Side-chain swaps in a minibinder against a MobB domain protein

The binder covers a broad surface of its target, a molybdopterin-guanine dinucleotide biosynthesis protein B (MobB) domain-containing protein from Synergistota. This surface joins the target's first strand to nearby loops and helices, and it mixes hydrophobic patches with charged, mostly basic, side chains.

Target sequence: MKIFAVSGFKNSGKTTLCRRLLAELAELGVRTGYIKRSSDDVLEDGGTDTASVEKMGVAAALWGKDGLRFEEAELEPFTPEYIVSQYFPDAEIVILEGGKYLSLPKIWVENGEPRPADVRGVFMVYDRKGAGDGEMRFGEGDEALIAERLAATVRGKYYRSSKVYIGDRPLPMKDFIADFVRGAVLGMLASLKGGKGPKAPVRIYLDGEVKK

Starting sequence of the 75-residue minibinder: GWKKLKVDANIDGEDVELNIDYDDDVDDDDAERIATVSTDDYTVTIYLDIWKEPVFVEIYDKNGKLLYSVMLLIR

Folding the sequences together gives this model.
């Protein structure tokens, strides 16, 4: 899984580019996630049932007729790793809107203001007014080409056949180790009713501490 | 763990091959996605994905000027 930031100043067109890139990545069959980093508060201010529960340090879900909203108060600072491990474990690419000072590779969206000199990790520039000169500079209408280049960072590689997280930390594994872990788990499940030949992702929860 | 990365760069019009040894177990705060390696001539910043595979490389001079950058495609 790779996380790419789409960064720029307020009103530069980041959200529009993110939506277009997500649509193009979906056309390419890439599994994606989306994170928007906001400088504003995003939780309700205490006028809702979920807000009162969250103030107790309990994560809450609002299950409505049209969907699900999950809310989690930041008792400790969230990281991109926490968010993707909890909410996007099957994503191949996660697009993170904003986060210009995060240590992520990023697409910079031009708006005519100079990019701050301390913004690092810019591998691509997007300018709606035209691509201009230079490699890895793109304009409006290039979103499919941008998405293809992002997809190339995860395509042509063996799909990681298993993923293991210890808390919010992904456990690094070589592809043959991931294949071994998959084979071992599926082999154990194959003797169980309903465990043979799963057609959906297998999810296993192991408590890190059994009893001490 | 210690890993190796070969980067073919063009710096000031010259082709340069860098063979970089880096530790992908970076324990700075929330920035486990960056490995930084100093050579005699360069500072190299390696951006890692969530699985600690290299994604993007920046090569700086000793004054902090960006000399070269490259997105790493899967091979």

Every structure and every effect on binding here is a computational prediction, not a measurement. Each round makes one or more swaps in the parent sequence, meaning the best design so far, and is judged against it.

Round 1. The swap is I to P at position 74, and predicted binding is greatly improved. In this loop near the binder's end, isoleucine rests against target T153 and V154, whereas proline keeps T153 and reaches Y158. Binder D49 also gains a hydrogen bond to target Y158, and binder D28 a salt bridge to target R169. Proline's rigid ring may steady the tail against this surface. The variant becomes the parent sequence.

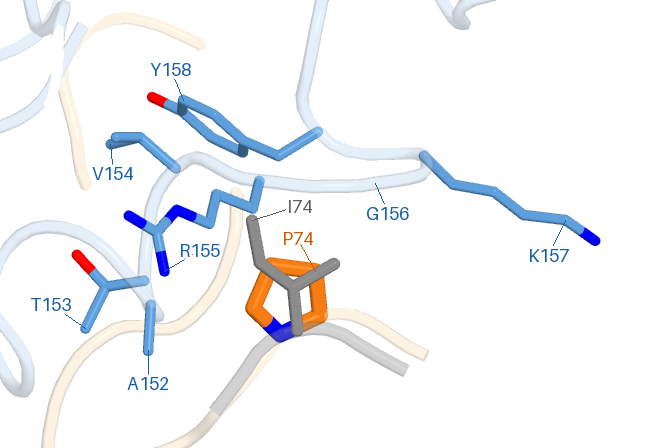
I to P at position 74, with the old side chain gray, the new one orange, and target residues including T153, V154 and Y158 blue. The close-ups each come from a single predicted structure, whose polar contacts are dashed; the text counts only contacts that most of the models share.

Round 2. For the variant with A to R at position 31, E to W at position 58 and P to N at position 74, computed affinity declines sharply. In the parent sequence, these positions meet target T79, the G121 backbone, and T153 and Y158, respectively. The variant cannot be placed reliably on the target, so no contacts tell us which swap is responsible. It is set aside.

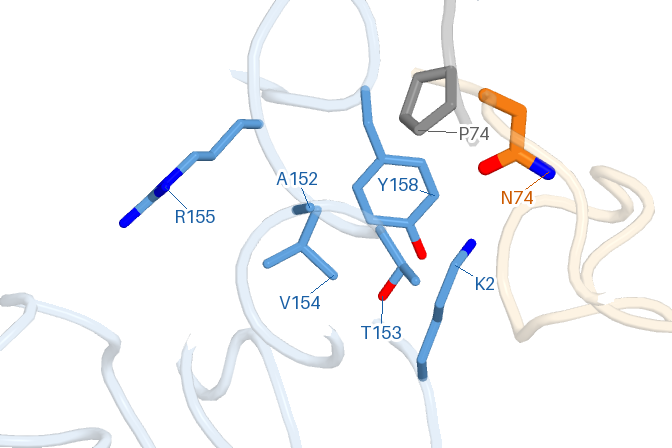
P to N at position 74, overlaid on the parent's pose near target T153 and Y158.

Round 3. Engineered into the parent sequence, W to F at position 51 and M to L at position 71 roughly preserve predicted binding. The smaller ring at loop position 51 keeps target K163 and P170 and adds Y165, but leaves M1, Y158 and R160. The leucine, on strand 6, keeps target F123 and T153 but loses F4. Both sites stay hydrophobic, which may explain the tolerance. The parent sequence stands.

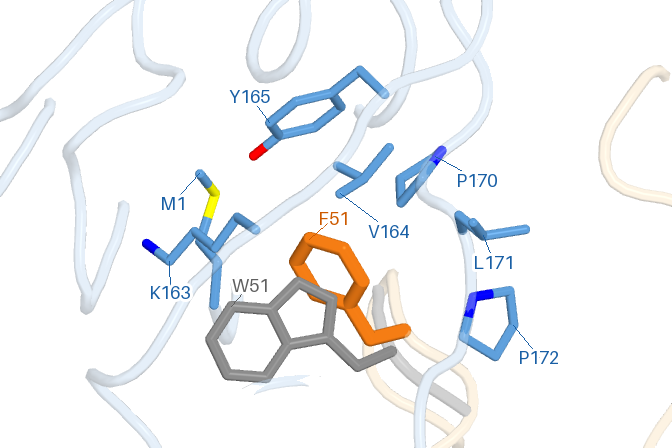
W to F at position 51, beside target K163, Y165 and P170.

Round 4. The binder bearing E to W at position 58 and R to W at position 75 is predicted to stick far worse than the parent sequence. Binder E58 normally hydrogen-bonds to the target's G121 backbone, while binder R75 only grazes target K157. No dependable bound arrangement emerges, and both swaps are dropped. Tryptophan at 58, shared with round 2, is a suspect, though it is never tested alone.

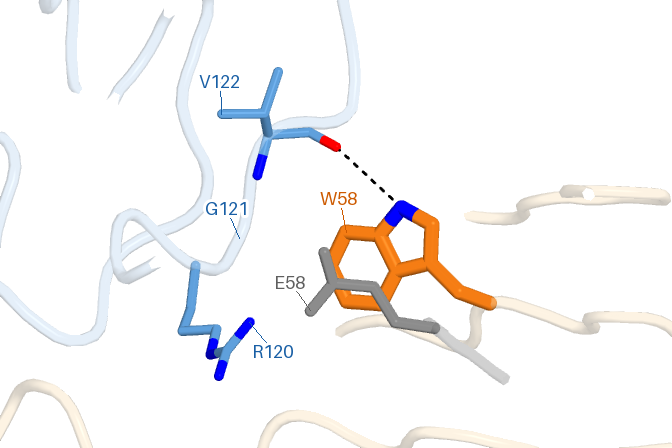
E to W at position 58, near target R120, G121 and V122.

Round 5. With E to R at position 53, F to L at position 56 and Y to F at position 60, the binder is expected to bind much less strongly. The charge reversal at 53 trades a salt bridge with target R160 for one with D175. Leucine at 56 touches target P105 and G121 but gives up V122 and F123, while position 60 still lies against target R120. Binder D49 also loses target Y158. Lost aromatic packing and altered charge pairing could both contribute, and nothing is kept.

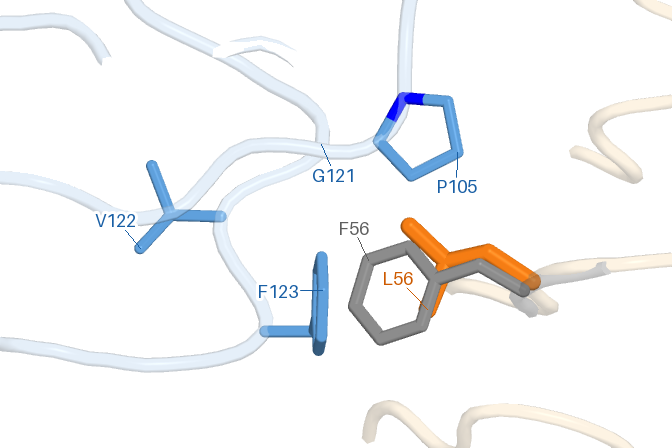
F to L at position 56, among target P105, G121, V122 and F123.

Round 6. Under A to L at position 31, modelled binding is impaired. This loop alanine sits against target T79, whereas leucine loses that contact and merely brushes target S103. The larger side chain may not fit where the methyl group does, and alanine stays.

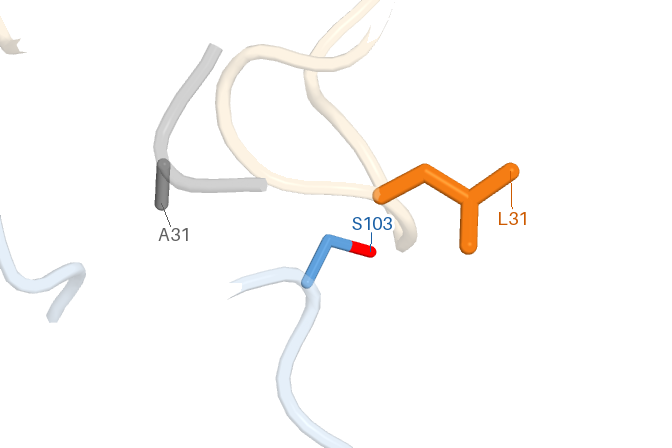
A to L at position 31 near target S103, with the old binder overlaid on the new pose.

Round 7. For the variant with D to N at position 30, D to L at position 49 and R to I at position 75, predicted affinity falls steeply. Binder D30 and R75 have little contact to lose, but D49 forms a salt bridge with target K2 and a hydrogen bond with target Y158. A leucine side chain can make neither. That is the likeliest cause, although the variant yields no reliable complex to inspect. It is discarded.

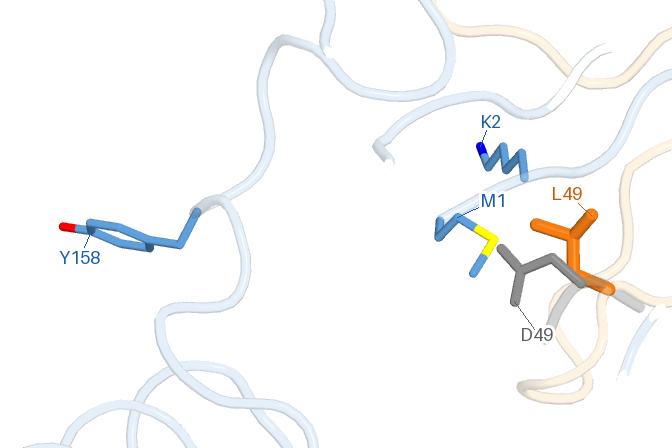
D to L at position 49, beside target M1, K2 and Y158.

Round 8. Introducing I to T at position 34 leaves computed binding about the same. On strand 3, isoleucine leans on target S103, which threonine only skims. The salt bridge from binder D28 to target R169 also disappears, suggesting that neither contact matters much. The parent sequence is unchanged.

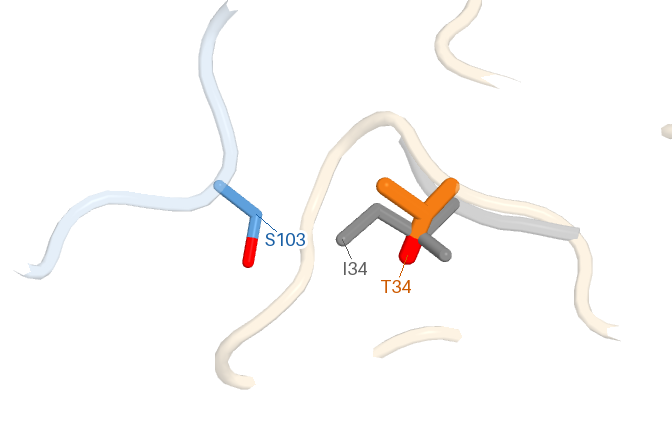
I to T at position 34, next to target S103.

Round 9. The binder bearing A to P at position 31 and W to F at position 51 is predicted to stick worse than the parent sequence. Proline loses the contact with target T79. Phenylalanine again leaves target Y158 and R160, and binder E53 loses both as well. Since phenylalanine is tolerated in round 3, proline may be the larger burden, but the different pairings leave this uncertain. Neither swap is retained.

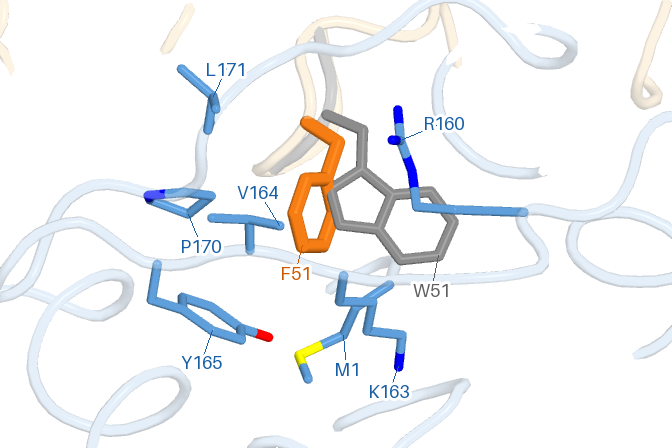
W to F at position 51, among target M1, R160, K163, Y165 and P170.

Round 10. With E to D at position 32 and M to L at position 71, the binder is expected to bind more strongly. The shorter acid gives up its hydrogen bond to target S103, while neighbouring binder R33 gains one to the S103 backbone and meets target L104. Leucine at 71 again holds target F123 and T153. The loop around position 32 may settle more comfortably, though neither swap is isolated. Both enter the parent sequence.

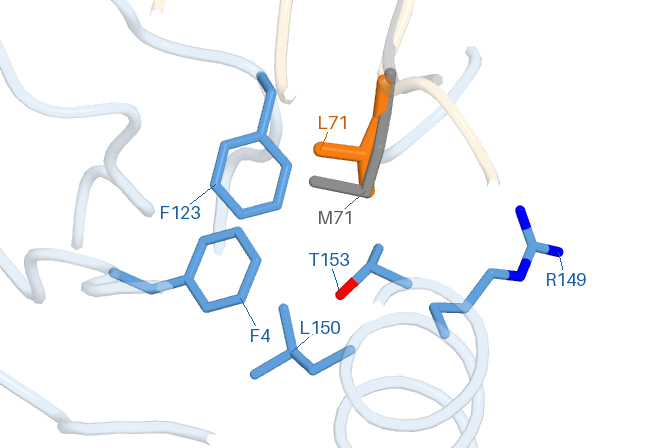
M to L at position 71, near target F4, F123 and T153.

Round 11. Under I to T at position 34, V to S at position 55 and R to D at position 75, predicted binding is improved. On strand 5, serine replaces valine's packing against target K2 and F4 with a hydrogen bond to K2. Positions 34 and 75 only graze target S103 and K157, respectively, while binder W51 and E53 gain contact with target Y158. The hydrogen bond and a more negative charge beside a basic surface are both plausible contributors. All three swaps carry forward.

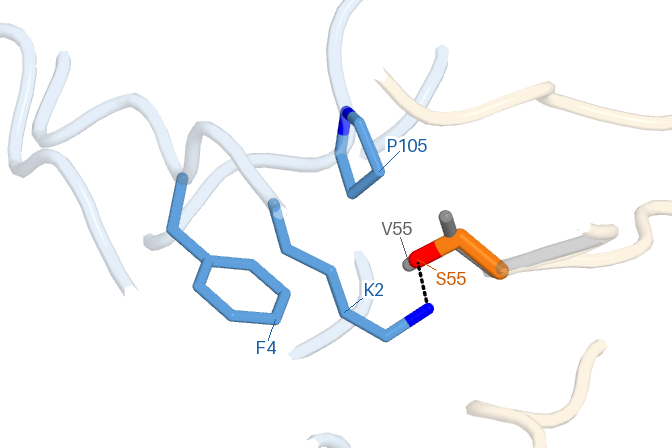
V to S at position 55, beside target K2, F4 and P105.

Round 12. For I to V at position 50, computed affinity holds about steady. Valine keeps this loop's backbone hydrogen bond with target M1 and its packing against M1, I3, V84 and P170, losing only E81. The extra carbon of isoleucine seems dispensable, but the swap brings no clear gain and is not adopted.

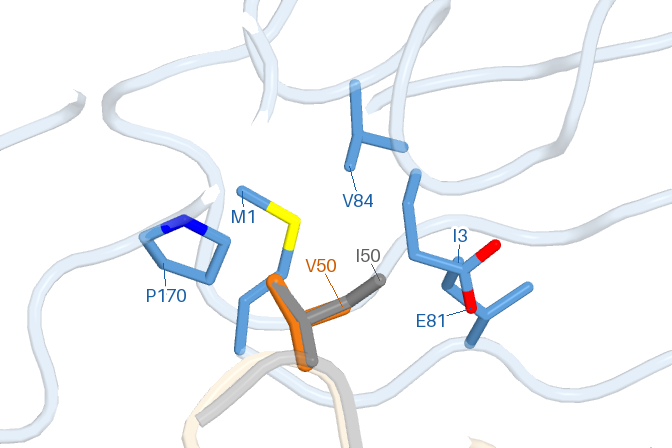
I to V at position 50, among target M1, I3, E81, V84 and P170.

Round 13. Built into the parent sequence, A to Q at position 31, E to K at position 58 and D to N at position 75 greatly loosen predicted binding. Glutamine adds hydrogen bonds to the target backbone at D118 and R120, lysine bonds to the backbone of target V122 instead of G121, and asparagine makes no lasting contact. The binder shifts, and its Y47 loses target S103, L104 and P105. The new polar contacts apparently cannot repay that lost packing, and the variant is dropped.

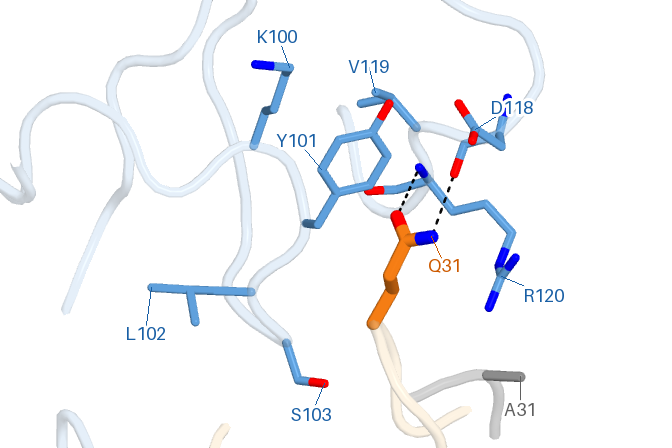
A to Q at position 31 near target Y101, S103, D118 and R120, with the old binder overlaid on the new pose.

Round 14. The binder bearing D to V at position 30, T to S at position 34 and K to I at position 52 is predicted to stick less well. Of position 30's faint contacts with target F78, T79, P80 and L102, only T79 remains. Position 34 still skims target S103, and position 52 eases away from target P172. These small changes do not clearly explain the decline. The parent sequence stays.

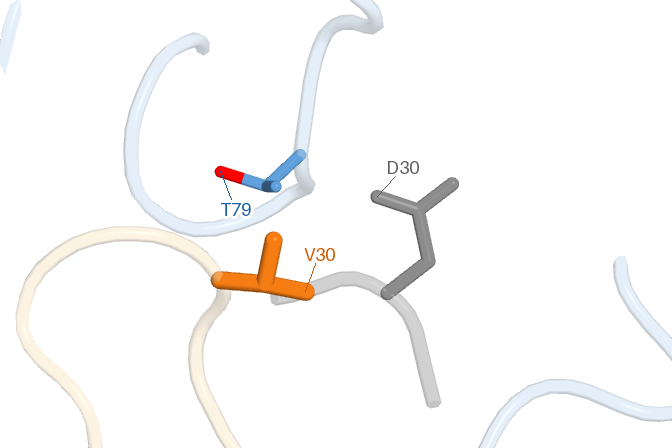
D to V at position 30 near target T79, with the old binder overlaid on the new pose.

Round 15. With W to L at position 51, F to Y at position 56 and L to S at position 73, the binder is expected to bind far less strongly. Leucine at 51 reaches only target P170, abandoning M1, Y158, R160 and K163. Tyrosine keeps most of position 56's packing and hydrogen-bonds to the target's V122 backbone, but serine scarcely reaches target A152 and T153. Reduced hydrophobic coverage at 51 and 73 is a reasonable explanation. None of the swaps is kept.

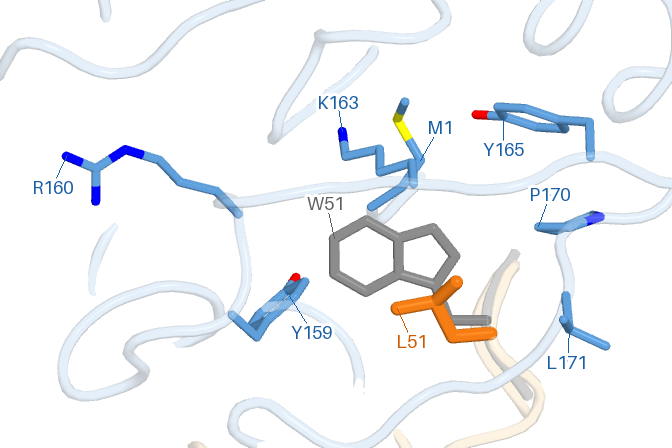
W to L at position 51, among target M1, R160, K163 and P170.

Round 16. Under D to R at position 28, modelled binding is essentially preserved. The loop aspartate lies near the like-charged target E81, and arginine turns that pairing into a salt bridge. The contacts do not explain the lack of benefit, although salt bridges exposed to water often contribute little. The swap is not adopted.

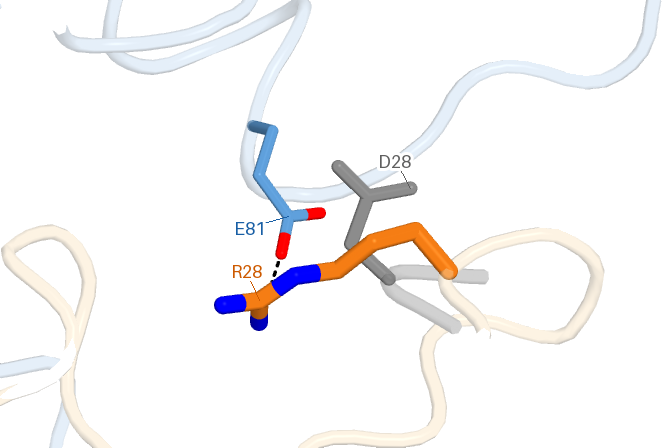
D to R at position 28, beside target E81.

The best design overall is the round 11 variant, predicted to bind far better than the start. It carries E to D at position 32, I to T at 34, V to S at 55, M to L at 71, I to P at 74 and R to D at 75.

Final sequence: GWKKLKVDANIDGEDVELNIDYDDDVDDDDADRTATVSTDDYTVTIYLDIWKEPSFVEIYDKNGKLLYSVLLLPD

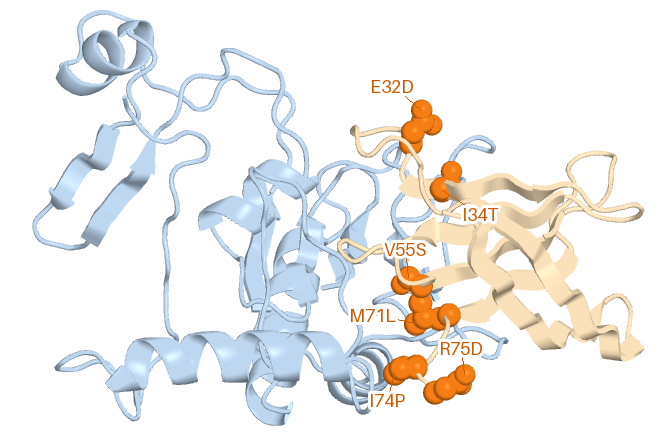
The final complex, with the target pale blue, the binder pale orange, and side chains that differ from the start as orange spheres.

The predictions favor a binder that covers this target's hydrophobic patches and pairs acids with its basic residues. Aromatic binder residues Y47 and F56 cover the target around P105 and G121, isoleucine or valine at 50 fits against target M1 and V84, and an aromatic ring at 51 lies along target K163. Leucines at 71 and 73 and proline at 74 gather around target T153, and that proline has the clearest support of any single swap.

Among polar contacts, the favored design directs D49 and S55 toward target K2, E53 toward target R160, and E58 toward the target's G121 backbone. Binder positions 28 and 34 tolerate the single swaps tried, while position 31 fares best as alanine. The predictions argue against replacing the acids at 49, 53 or 58, and against smaller, nonaromatic side chains at 51, 56 or 73, although these warnings all rest on swaps made in combination.